A histidine marks the site on this target, the HPr family phosphocarrier protein from Clostridia. In HPr proteins, this histidine carries a phosphoryl group between partner enzymes. The binder is a nanobody, numbered sequentially along its chain rather than by an antibody scheme.

Target: MVTEKFTVKNEQGLHMRPAGVLSKAAAKYPCEVKLNVGDKQINAKSIMMIIGGCIKCGMEVEVVCNGEQETECLAELKELFLSGFGE

Starting nanobody: EVQLVESGGGLVQPGGSLRLSCAASGFTDDDYLDSWVRQAPGKGLEWVSYILESVGVINYADSVKGRFTISRDNSKNTLYLQMNSLRAEDTASYYCARISDALPIIPVWGQGTLVTVSS

The two are predicted to dock like this:
Amino acid sequence: MVTEKFTVKNEQGLHMRPAGVLSKAAAKYPCEVKLNVGDKQINAKSIMMIIGGCIKCGMEVEVVCNGEQETECLAELKELFLSGFGE
Amino acid sequence: EVQLVESGGGLVQPGGSLRLSCAASGFTDDDYLDSWVRQAPGKGLEWVSYILESVGVINYADSVKGRFTISRDNSKNTLYLQMNSLRAEDTASYYCARISDALPIIPVWGQGTLVTVSS
């Protein structure tokens, strides 16, 4: 299990397009990928769960990767968070 | 006004195929998260598949992976669900749904089309 916290930079939060980019990247890996946001835990492989999480600009998100290729997965997701998912 | 209209449902035998269509009209955005949702008789809603082409996201429920294929024809503004190897448990009303942009999200639903899989 590997984890790291990131602050959401996107002005509109993890709306439809960033949620799509995040879920697509997470889905490439066999490990479990969860987002901890406040009291909520969100499946990062589901665009619908990410959108429903209402994750806004400035919120802290803990990314949890657990399983095969967890380190590679976290490294890719870190790059996405730091770049604002291309926005 | 915006509208989604499903078609293509009907009665089919187990192992058969159907293609559902969802014609969209009145929408003015350039990017959409489109989905198929079904409701079996006496059951709750089940998300079947969704597509966001701009990002390359396509996903399926485990119960339909390998049998169903979601696609779009942007020239006709139409969403499709190709259903192969149908089973009795696929019997349901099938709805298309569309989300245009995050926050606030205003989902639009179609009226549904009935698929019955029976001998």

The target's H15 lies in a loop, beside helices that present M16, R17, G20, V21, K24, I47, M48 and I51. The nanobody meets this largely hydrophobic surface with all three CDR loops and some framework. Every structure and binding effect here is computed, not measured.

## Round 1: position 55

With V to A at position 55, in CDR2, predicted affinity decreases. Valine rests against the target's G20 and V21, and its backbone hydrogen-bonds to K24. The alanine variant has no reliable pose. Glycine leaves room on a helix surface, and alanine may be too short to fill it.

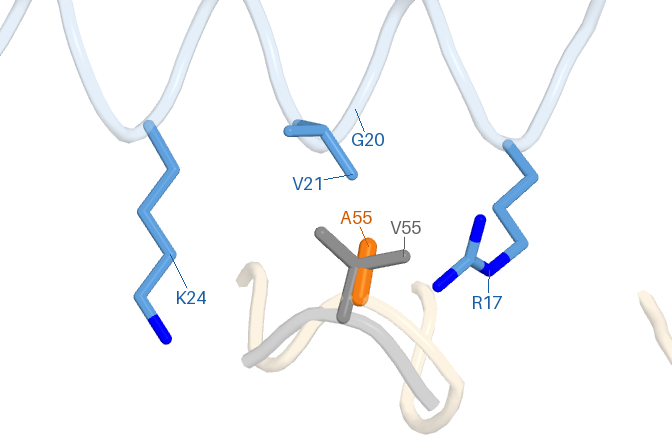
V to A at position 55 near target R17, G20, V21 and K24, with the old side chain gray, the new one orange and target residues blue. Dashes in these pictures mark polar contacts in a single prediction; a bond that most other predictions lack is treated as absent in the text.

## Round 2: position 105

Next comes I to M at position 105, in CDR3, and predicted affinity increases. Isoleucine contacts only the target's I51, while the longer, more flexible methionine also reaches H15 and M16. The binder's D101 now lies against both of those residues and hydrogen-bonds to the M16 backbone, so the benefit may come from the whole loop settling. This becomes the running best.

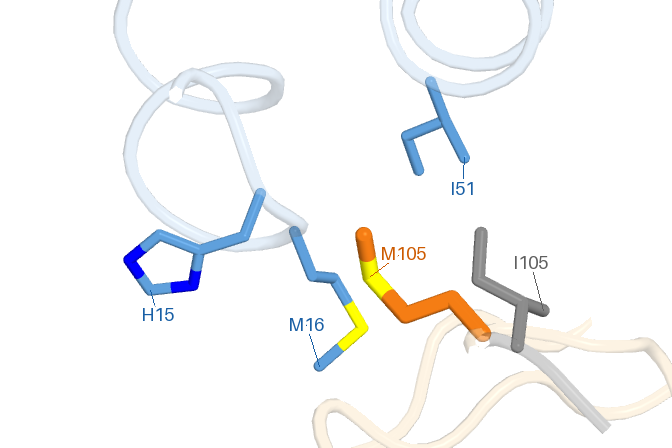
I to M at position 105, with target H15, M16 and I51.

## Round 3: position 31

Changing D to Y at position 31, in CDR1, decreases predicted affinity sharply. The aspartate only grazes the target's M16 in the running best, but forms a salt bridge with R17 in the starting model. Tyrosine removes that charge and adds bulk, either of which could explain why no dependable pose emerges.

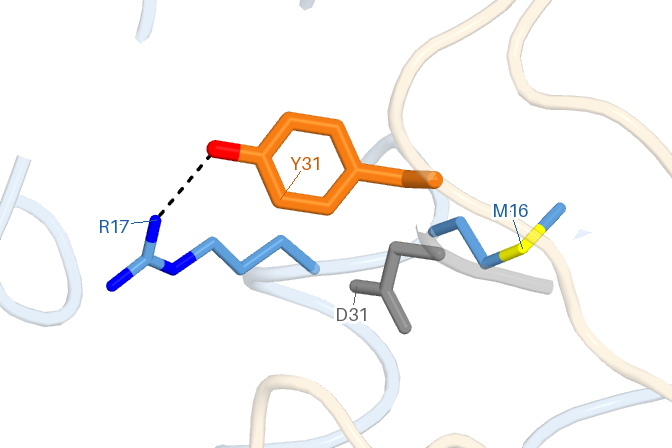
D to Y at position 31, with target M16 and R17.

## Round 4: position 33

Predicted affinity decreases with L to V at position 33, in CDR1. Leucine spans the target's M16, I47 and M48, whereas the shorter valine keeps only M16. The binder's M105 also loses H15 and M16. Despite some gains elsewhere, leucine's reach appears to matter.

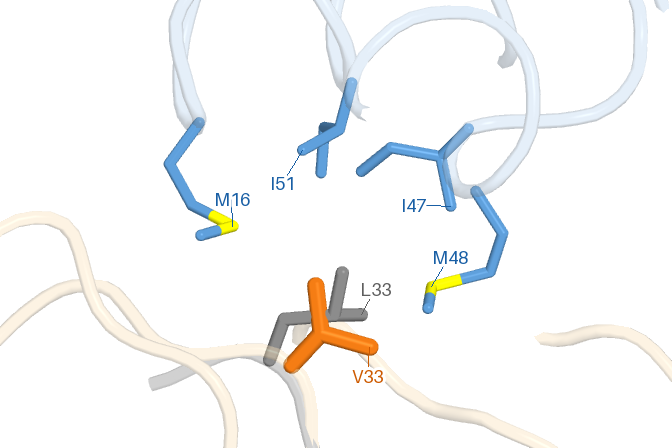
L to V at position 33, with target M16, I47, M48 and I51.

## Round 5: positions 50, 56 and 105

Y to F at position 50 and G to A at position 56, both in CDR2, join M to Q at position 105. Predicted affinity decreases. Phenylalanine keeps tyrosine's contacts with the target's I47 and M48, and position 56 still only brushes K24. The more polar glutamine holds I51 but loses H15 and M16. That is the clearest local change, though not an isolated cause.

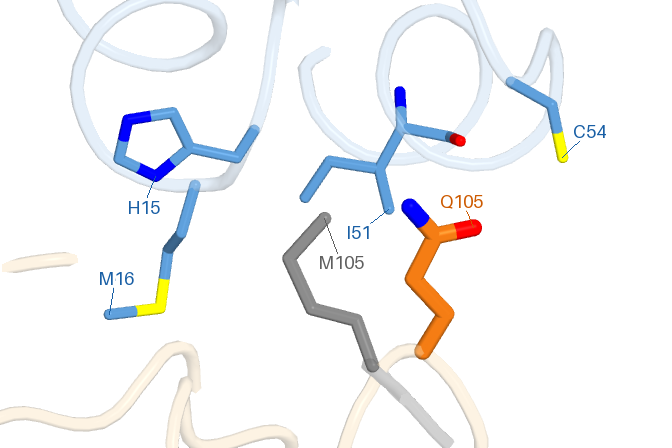
M to Q at position 105, with target H15, M16, I51 and C54.

## Round 6: positions 55, 57 and 105

The mutations are V to L at position 55, V to I at position 57 in CDR2, and M to G at position 105. Predicted affinity is essentially unchanged, and the running best stays. Leucine keeps the target's G20, V21 and K24 but loses R17, and isoleucine keeps G20. Glycine makes no lasting contact, while the binder's D31 regains its salt bridge with R17. Gains may offset losses, and methionine at 105 seems dispensable in this combination.

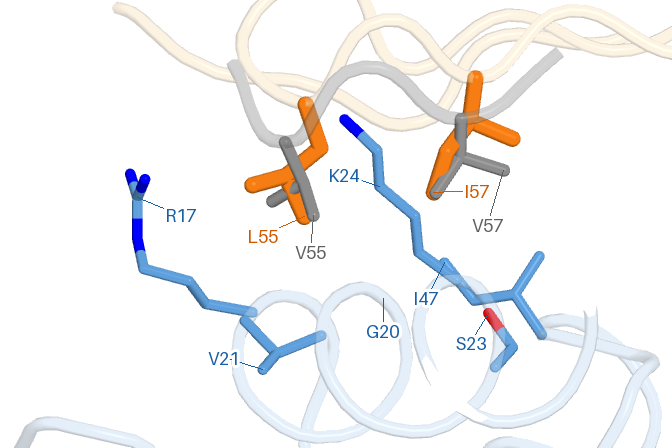
V to L at position 55 and V to I at position 57, with target R17, G20, V21 and K24.

## Round 7: positions 32, 55 and 59

Combining Y to S at position 32 in CDR1, V to Y at position 55 and N to Q at position 59 in CDR2 decreases predicted affinity steeply. The variant cannot be placed with confidence. The binder's Y32 and N59 make only marginal contact, while V55 sits close against the target helix around G20. A ring may crowd that spot, though all three mutations remain suspects.

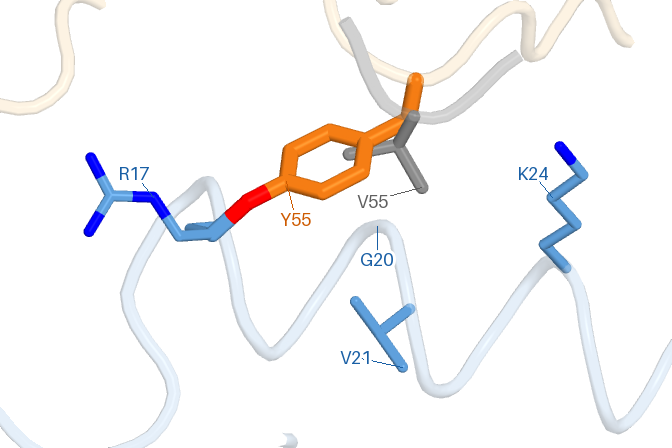
V to Y at position 55, with target R17, G20, V21 and K24.

## Round 8: position 52

For L to M at position 52, in CDR2, predicted affinity decreases. Methionine keeps leucine's contact with the target's M16 and adds R17, but the binder's D101 loses its hydrogen bond to the M16 backbone. An added contact can come at a cost elsewhere.

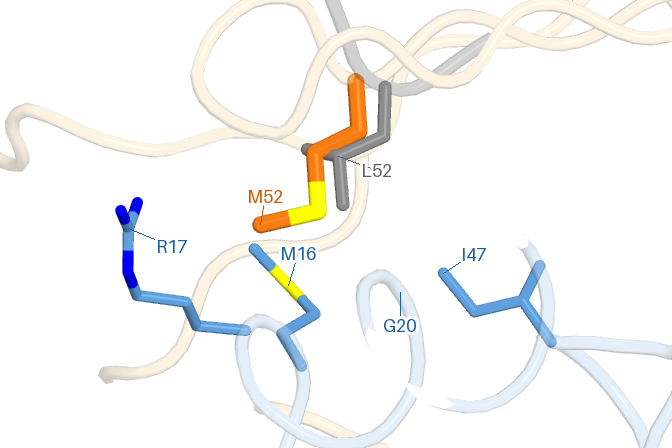
L to M at position 52, with target M16, R17, G20 and I47.

## Round 9: positions 52 and 55

Pairing L to M at position 52 with V to L at position 55 decreases predicted affinity. Methionine again touches the target's M16 and R17, while position 55 gives up R17. The binder's V57 shifts from G20 to K24, and D31 forms its salt bridge. These exchanges do not clearly explain the decline.

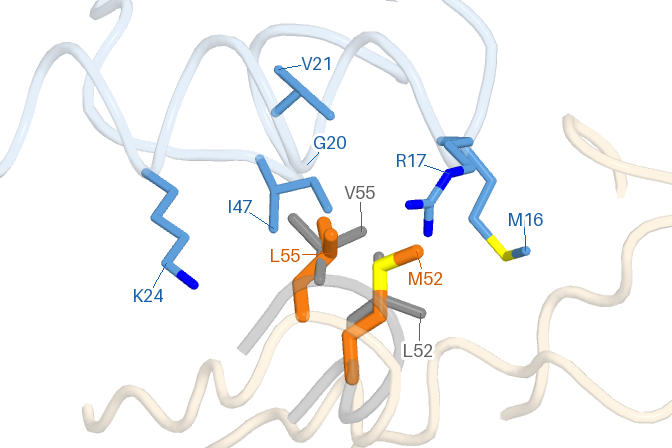
L to M at position 52 and V to L at position 55, with target M16, R17, G20, V21 and K24.

## Round 10: positions 31, 54 and 101

This round brings D to W at position 31, S to Q at position 54 in CDR2, and D to M at position 101 in CDR3. Predicted affinity decreases greatly, with no trustworthy pose. The binder's S54 has no stable contact to lose, but D101 hydrogen-bonds to the target's H15 and the M16 backbone, which methionine is poorly equipped to do. Losing either aspartate could contribute.

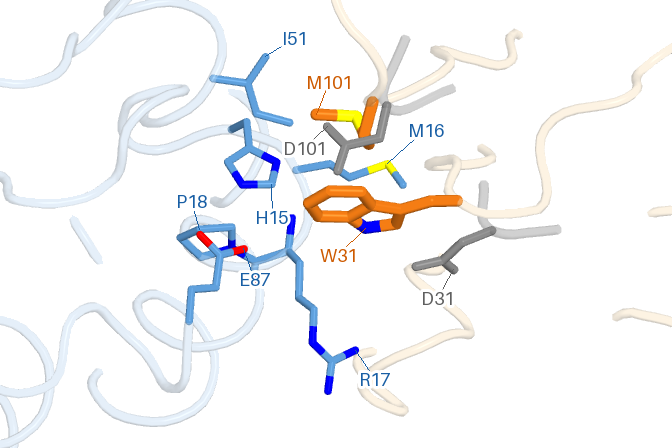
D to M at position 101 and D to W at position 31, laid onto the earlier design's pose, with target H15, M16 and R17.

## Round 11: positions 52, 99 and 104

L to M at position 52 returns with two CDR3 mutations, I to T at position 99 and P to G at position 104. Predicted affinity increases, and all three carry forward. Methionine now touches the target's M16 and I47, without reaching R17. The smaller threonine contacts M16 where isoleucine met M48, and position 104 stays clear of the target. The binder's D31 gains its salt bridge, while L33 loses some packing. Since the methionine is unfavorable alone, the CDR3 changes probably matter, perhaps by letting the loop relax.

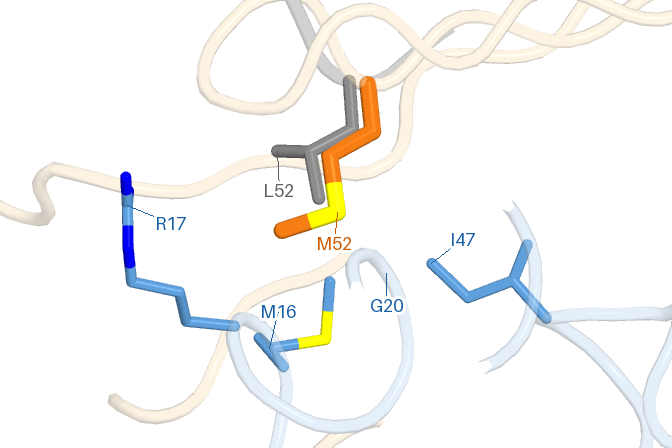
L to M at position 52, with target M16, R17, G20 and I47.

## Round 12: positions 56, 59 and 101

After G to H at position 56, N to K at position 59 and D to S at position 101, predicted affinity decreases markedly. No reliable pose remains. Serine is uncharged and may be too short for aspartate's bonds to the target's H15 and M16. The other mutations bring bulk or positive charge near the target's K24 and K45, which could also hurt.

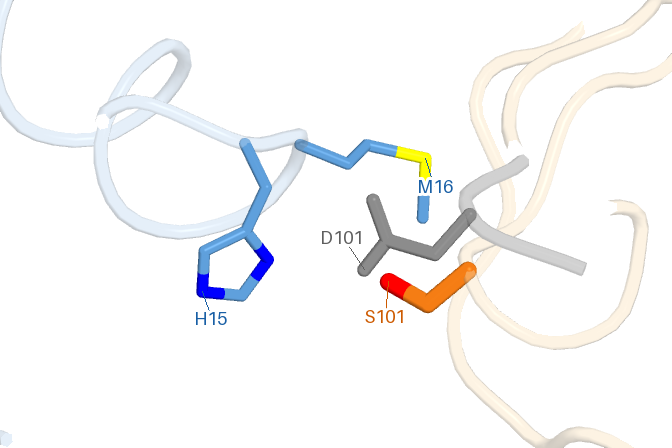
D to S at position 101, with target H15 and M16.

## Round 13: positions 57 and 103

V to I at position 57 accompanies L to G at position 103, in CDR3. Predicted affinity increases, giving a new running best. Valine touches only the target's K24 at this stage, whereas isoleucine, one carbon larger, covers G20 too. Position 103 has no persistent contact before or after. Better packing, a freer loop or both may be responsible.

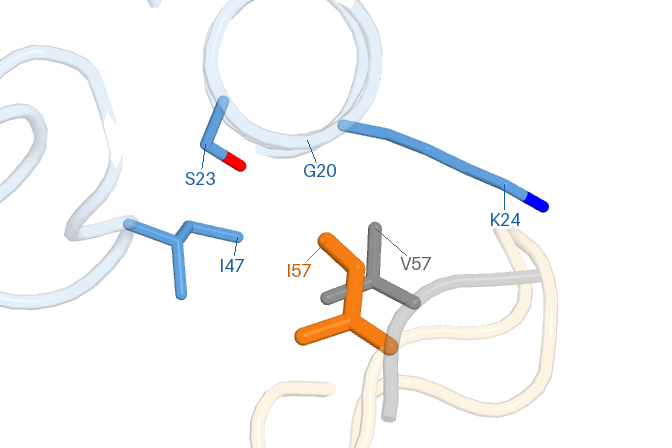
V to I at position 57, with target G20, S23, K24 and I47.

## Round 14: positions 54 and 105

Together, S to Y at position 54 and M to P at position 105 decrease predicted affinity sharply. Tyrosine, like serine, merely skims the target's R17. Proline abandons H15, M16 and I51 for the target's C54. Because glycine is tolerated here in round 6, proline's backbone constraint may matter more than the lost packing, though tyrosine could share the blame.

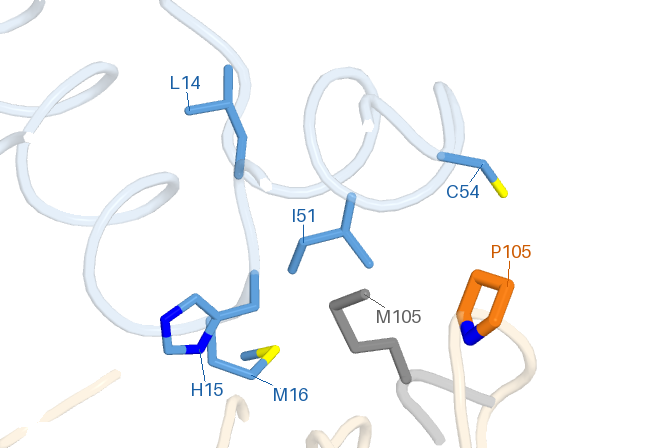
M to P at position 105, with target H15, M16, I51 and C54.

## Round 15: positions 54, 55 and 101

With S to L at position 54, V to N at position 55 and D to N at position 101, predicted affinity decreases steeply. The pose is uncertain. One asparagine puts a polar group where valine packs against the target's R17, G20 and K24. The other keeps aspartate's shape but removes its charge beside H15 and M16. Neither effect is separable from that of the leucine.

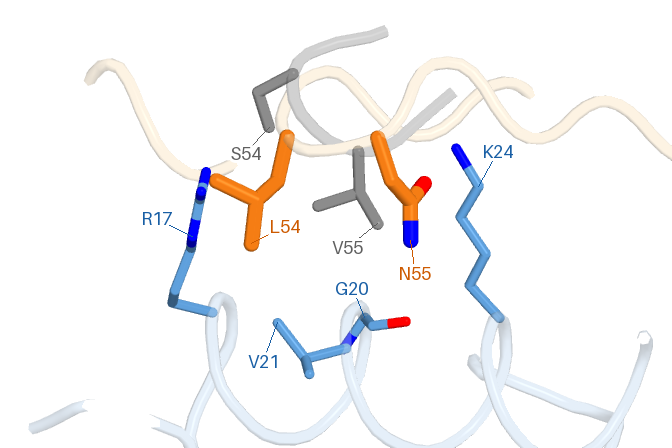
V to N at position 55 and S to L at position 54, laid onto the earlier design's pose, with target R17, G20, V21 and K24.

## Round 16: positions 50, 56 and 99

Y to V at position 50, G to R at position 56 and T to L at position 99 produce a large decrease in predicted affinity. There is no dependable pose to inspect. Plausibly, valine cannot cover the target's I47 and M48 as the ring does, arginine is repelled by K24, or leucine fits poorly in threonine's place beside M16.

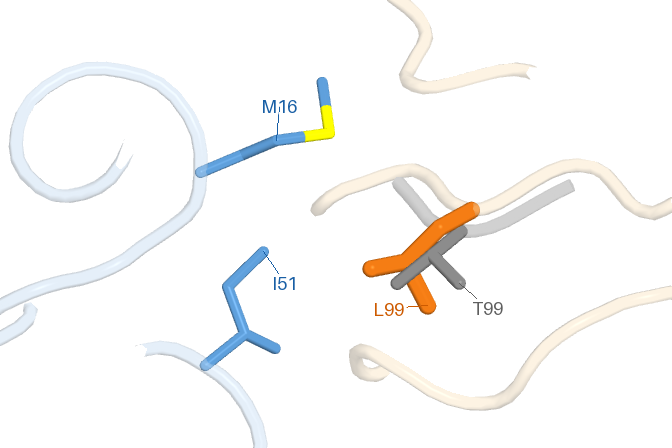
T to L at position 99, with target M16 and I51.

## Round 17: positions 56, 57 and 101

Here G to Q at position 56, I to D at position 57 and D to F at position 101 decrease predicted affinity greatly. The complex is again poorly defined. Aspartate puts a charge where isoleucine packs against the target's G20 and K24, and phenylalanine's ring cannot reproduce the hydrogen bonds to H15 and M16. Both exchanges look mismatched, and glutamine's part is unknown.

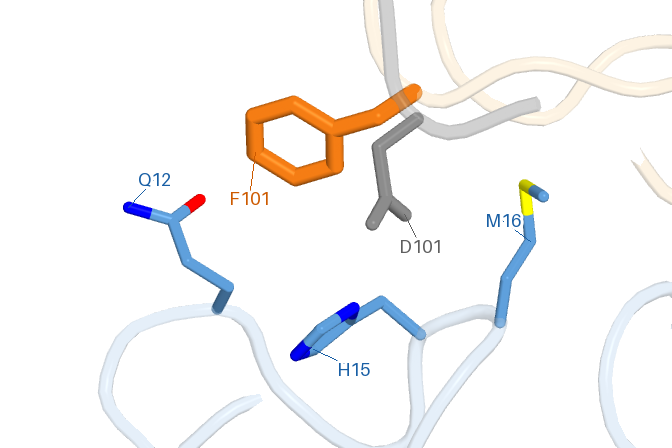
D to F at position 101, with target Q12, H15 and M16.

## Round 18: positions 33, 50 and 100

The variant carries L to M at position 33, Y to T at position 50 and S to K at position 100, in CDR3. Predicted affinity decreases sharply, and no convincing pose appears. The binder's L33 and Y50 jointly cover the target's I47 and M48, so changing both may unseat that patch. Lysine also adds length and charge where serine only grazes M16.

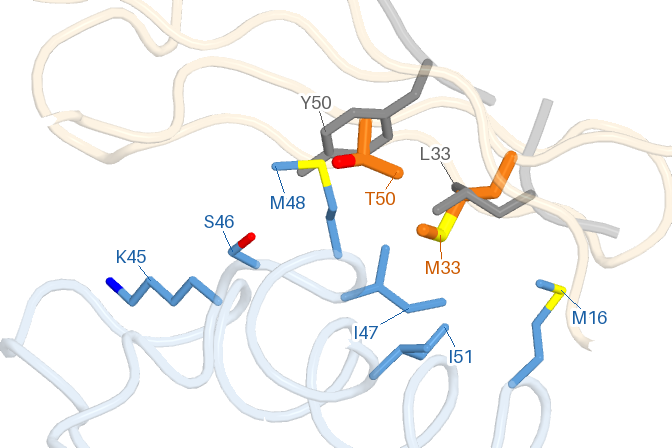
L to M at position 33 and Y to T at position 50, with target M16, I47, M48 and I51.

## Round 19: positions 55, 99 and 105

V to F at position 55, T to S at position 99 and M to S at position 105 decrease predicted affinity markedly. Phenylalanine still lies against the target helix and keeps the backbone bond to K24, but the serines scarcely reach M16 and I51. The binder's D31 loses R17, and I57 trades G20 for I47. Thinner CDR3 packing and displacement by the ring could both contribute.

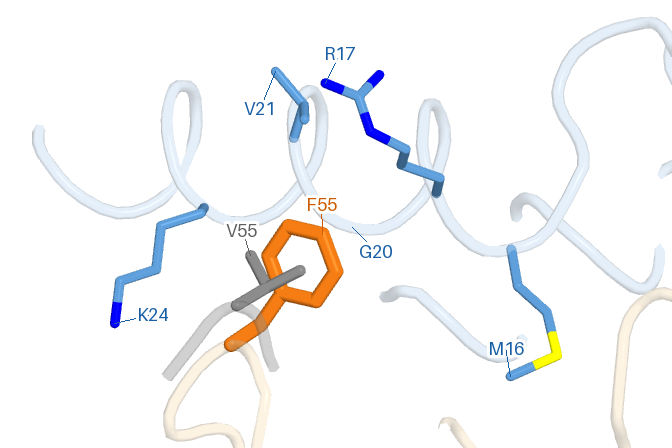
V to F at position 55, with target M16, R17, G20, V21 and K24.

## What the target wants

The overall best design comes from round 13, with a confidently modelled interface and much higher predicted affinity than the start. It carries M52, I57, T99, G103, G104 and M105.

Final nanobody: EVQLVESGGGLVQPGGSLRLSCAASGFTDDDYLDSWVRQAPGKGLEWVSYIMESVGIINYADSVKGRFTISRDNSKNTLYLQMNSLRAEDTASYYCARTSDAGGMIPVWGQGTLVTVSS

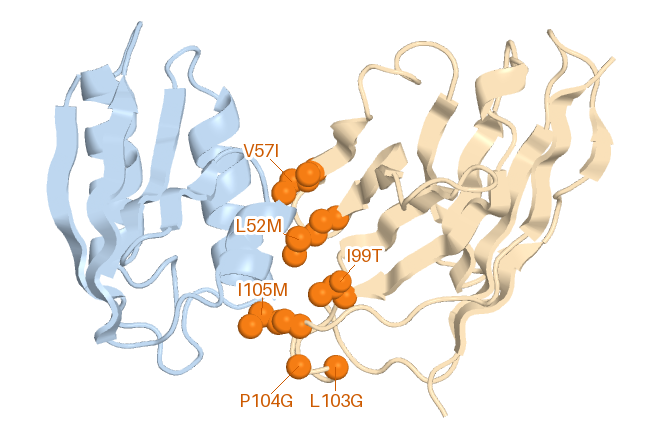
The whole final complex, with the target pale blue, the binder pale orange and side chains that differ from the start as orange spheres.

The predictions favor hydrophobic packing flanked by two aspartates. The binder's L33 and an aromatic ring at 50 cover the target's I47 and M48. Medium-sized aliphatic side chains, V55 and I57, suit the helix around G20 and K24. The binder's M105 spans H15, M16 and I51, while M52 and T99 meet M16, with M52 favored only alongside the changes at 99 and 104. Glycines at 103 and 104 may help by loosening CDR3. The binder's D31 pairs with R17, and D101 hydrogen-bonds to H15 and the M16 backbone.

The predictions argue against shortening 33 or 55 and against tyrosine at 31. More tentatively, since these mutations come only in combinations, they disfavor replacing D101, losing the ring at 50, enlarging G56, placing aromatic or polar side chains at 55, and introducing aspartate at 57 or proline at 105.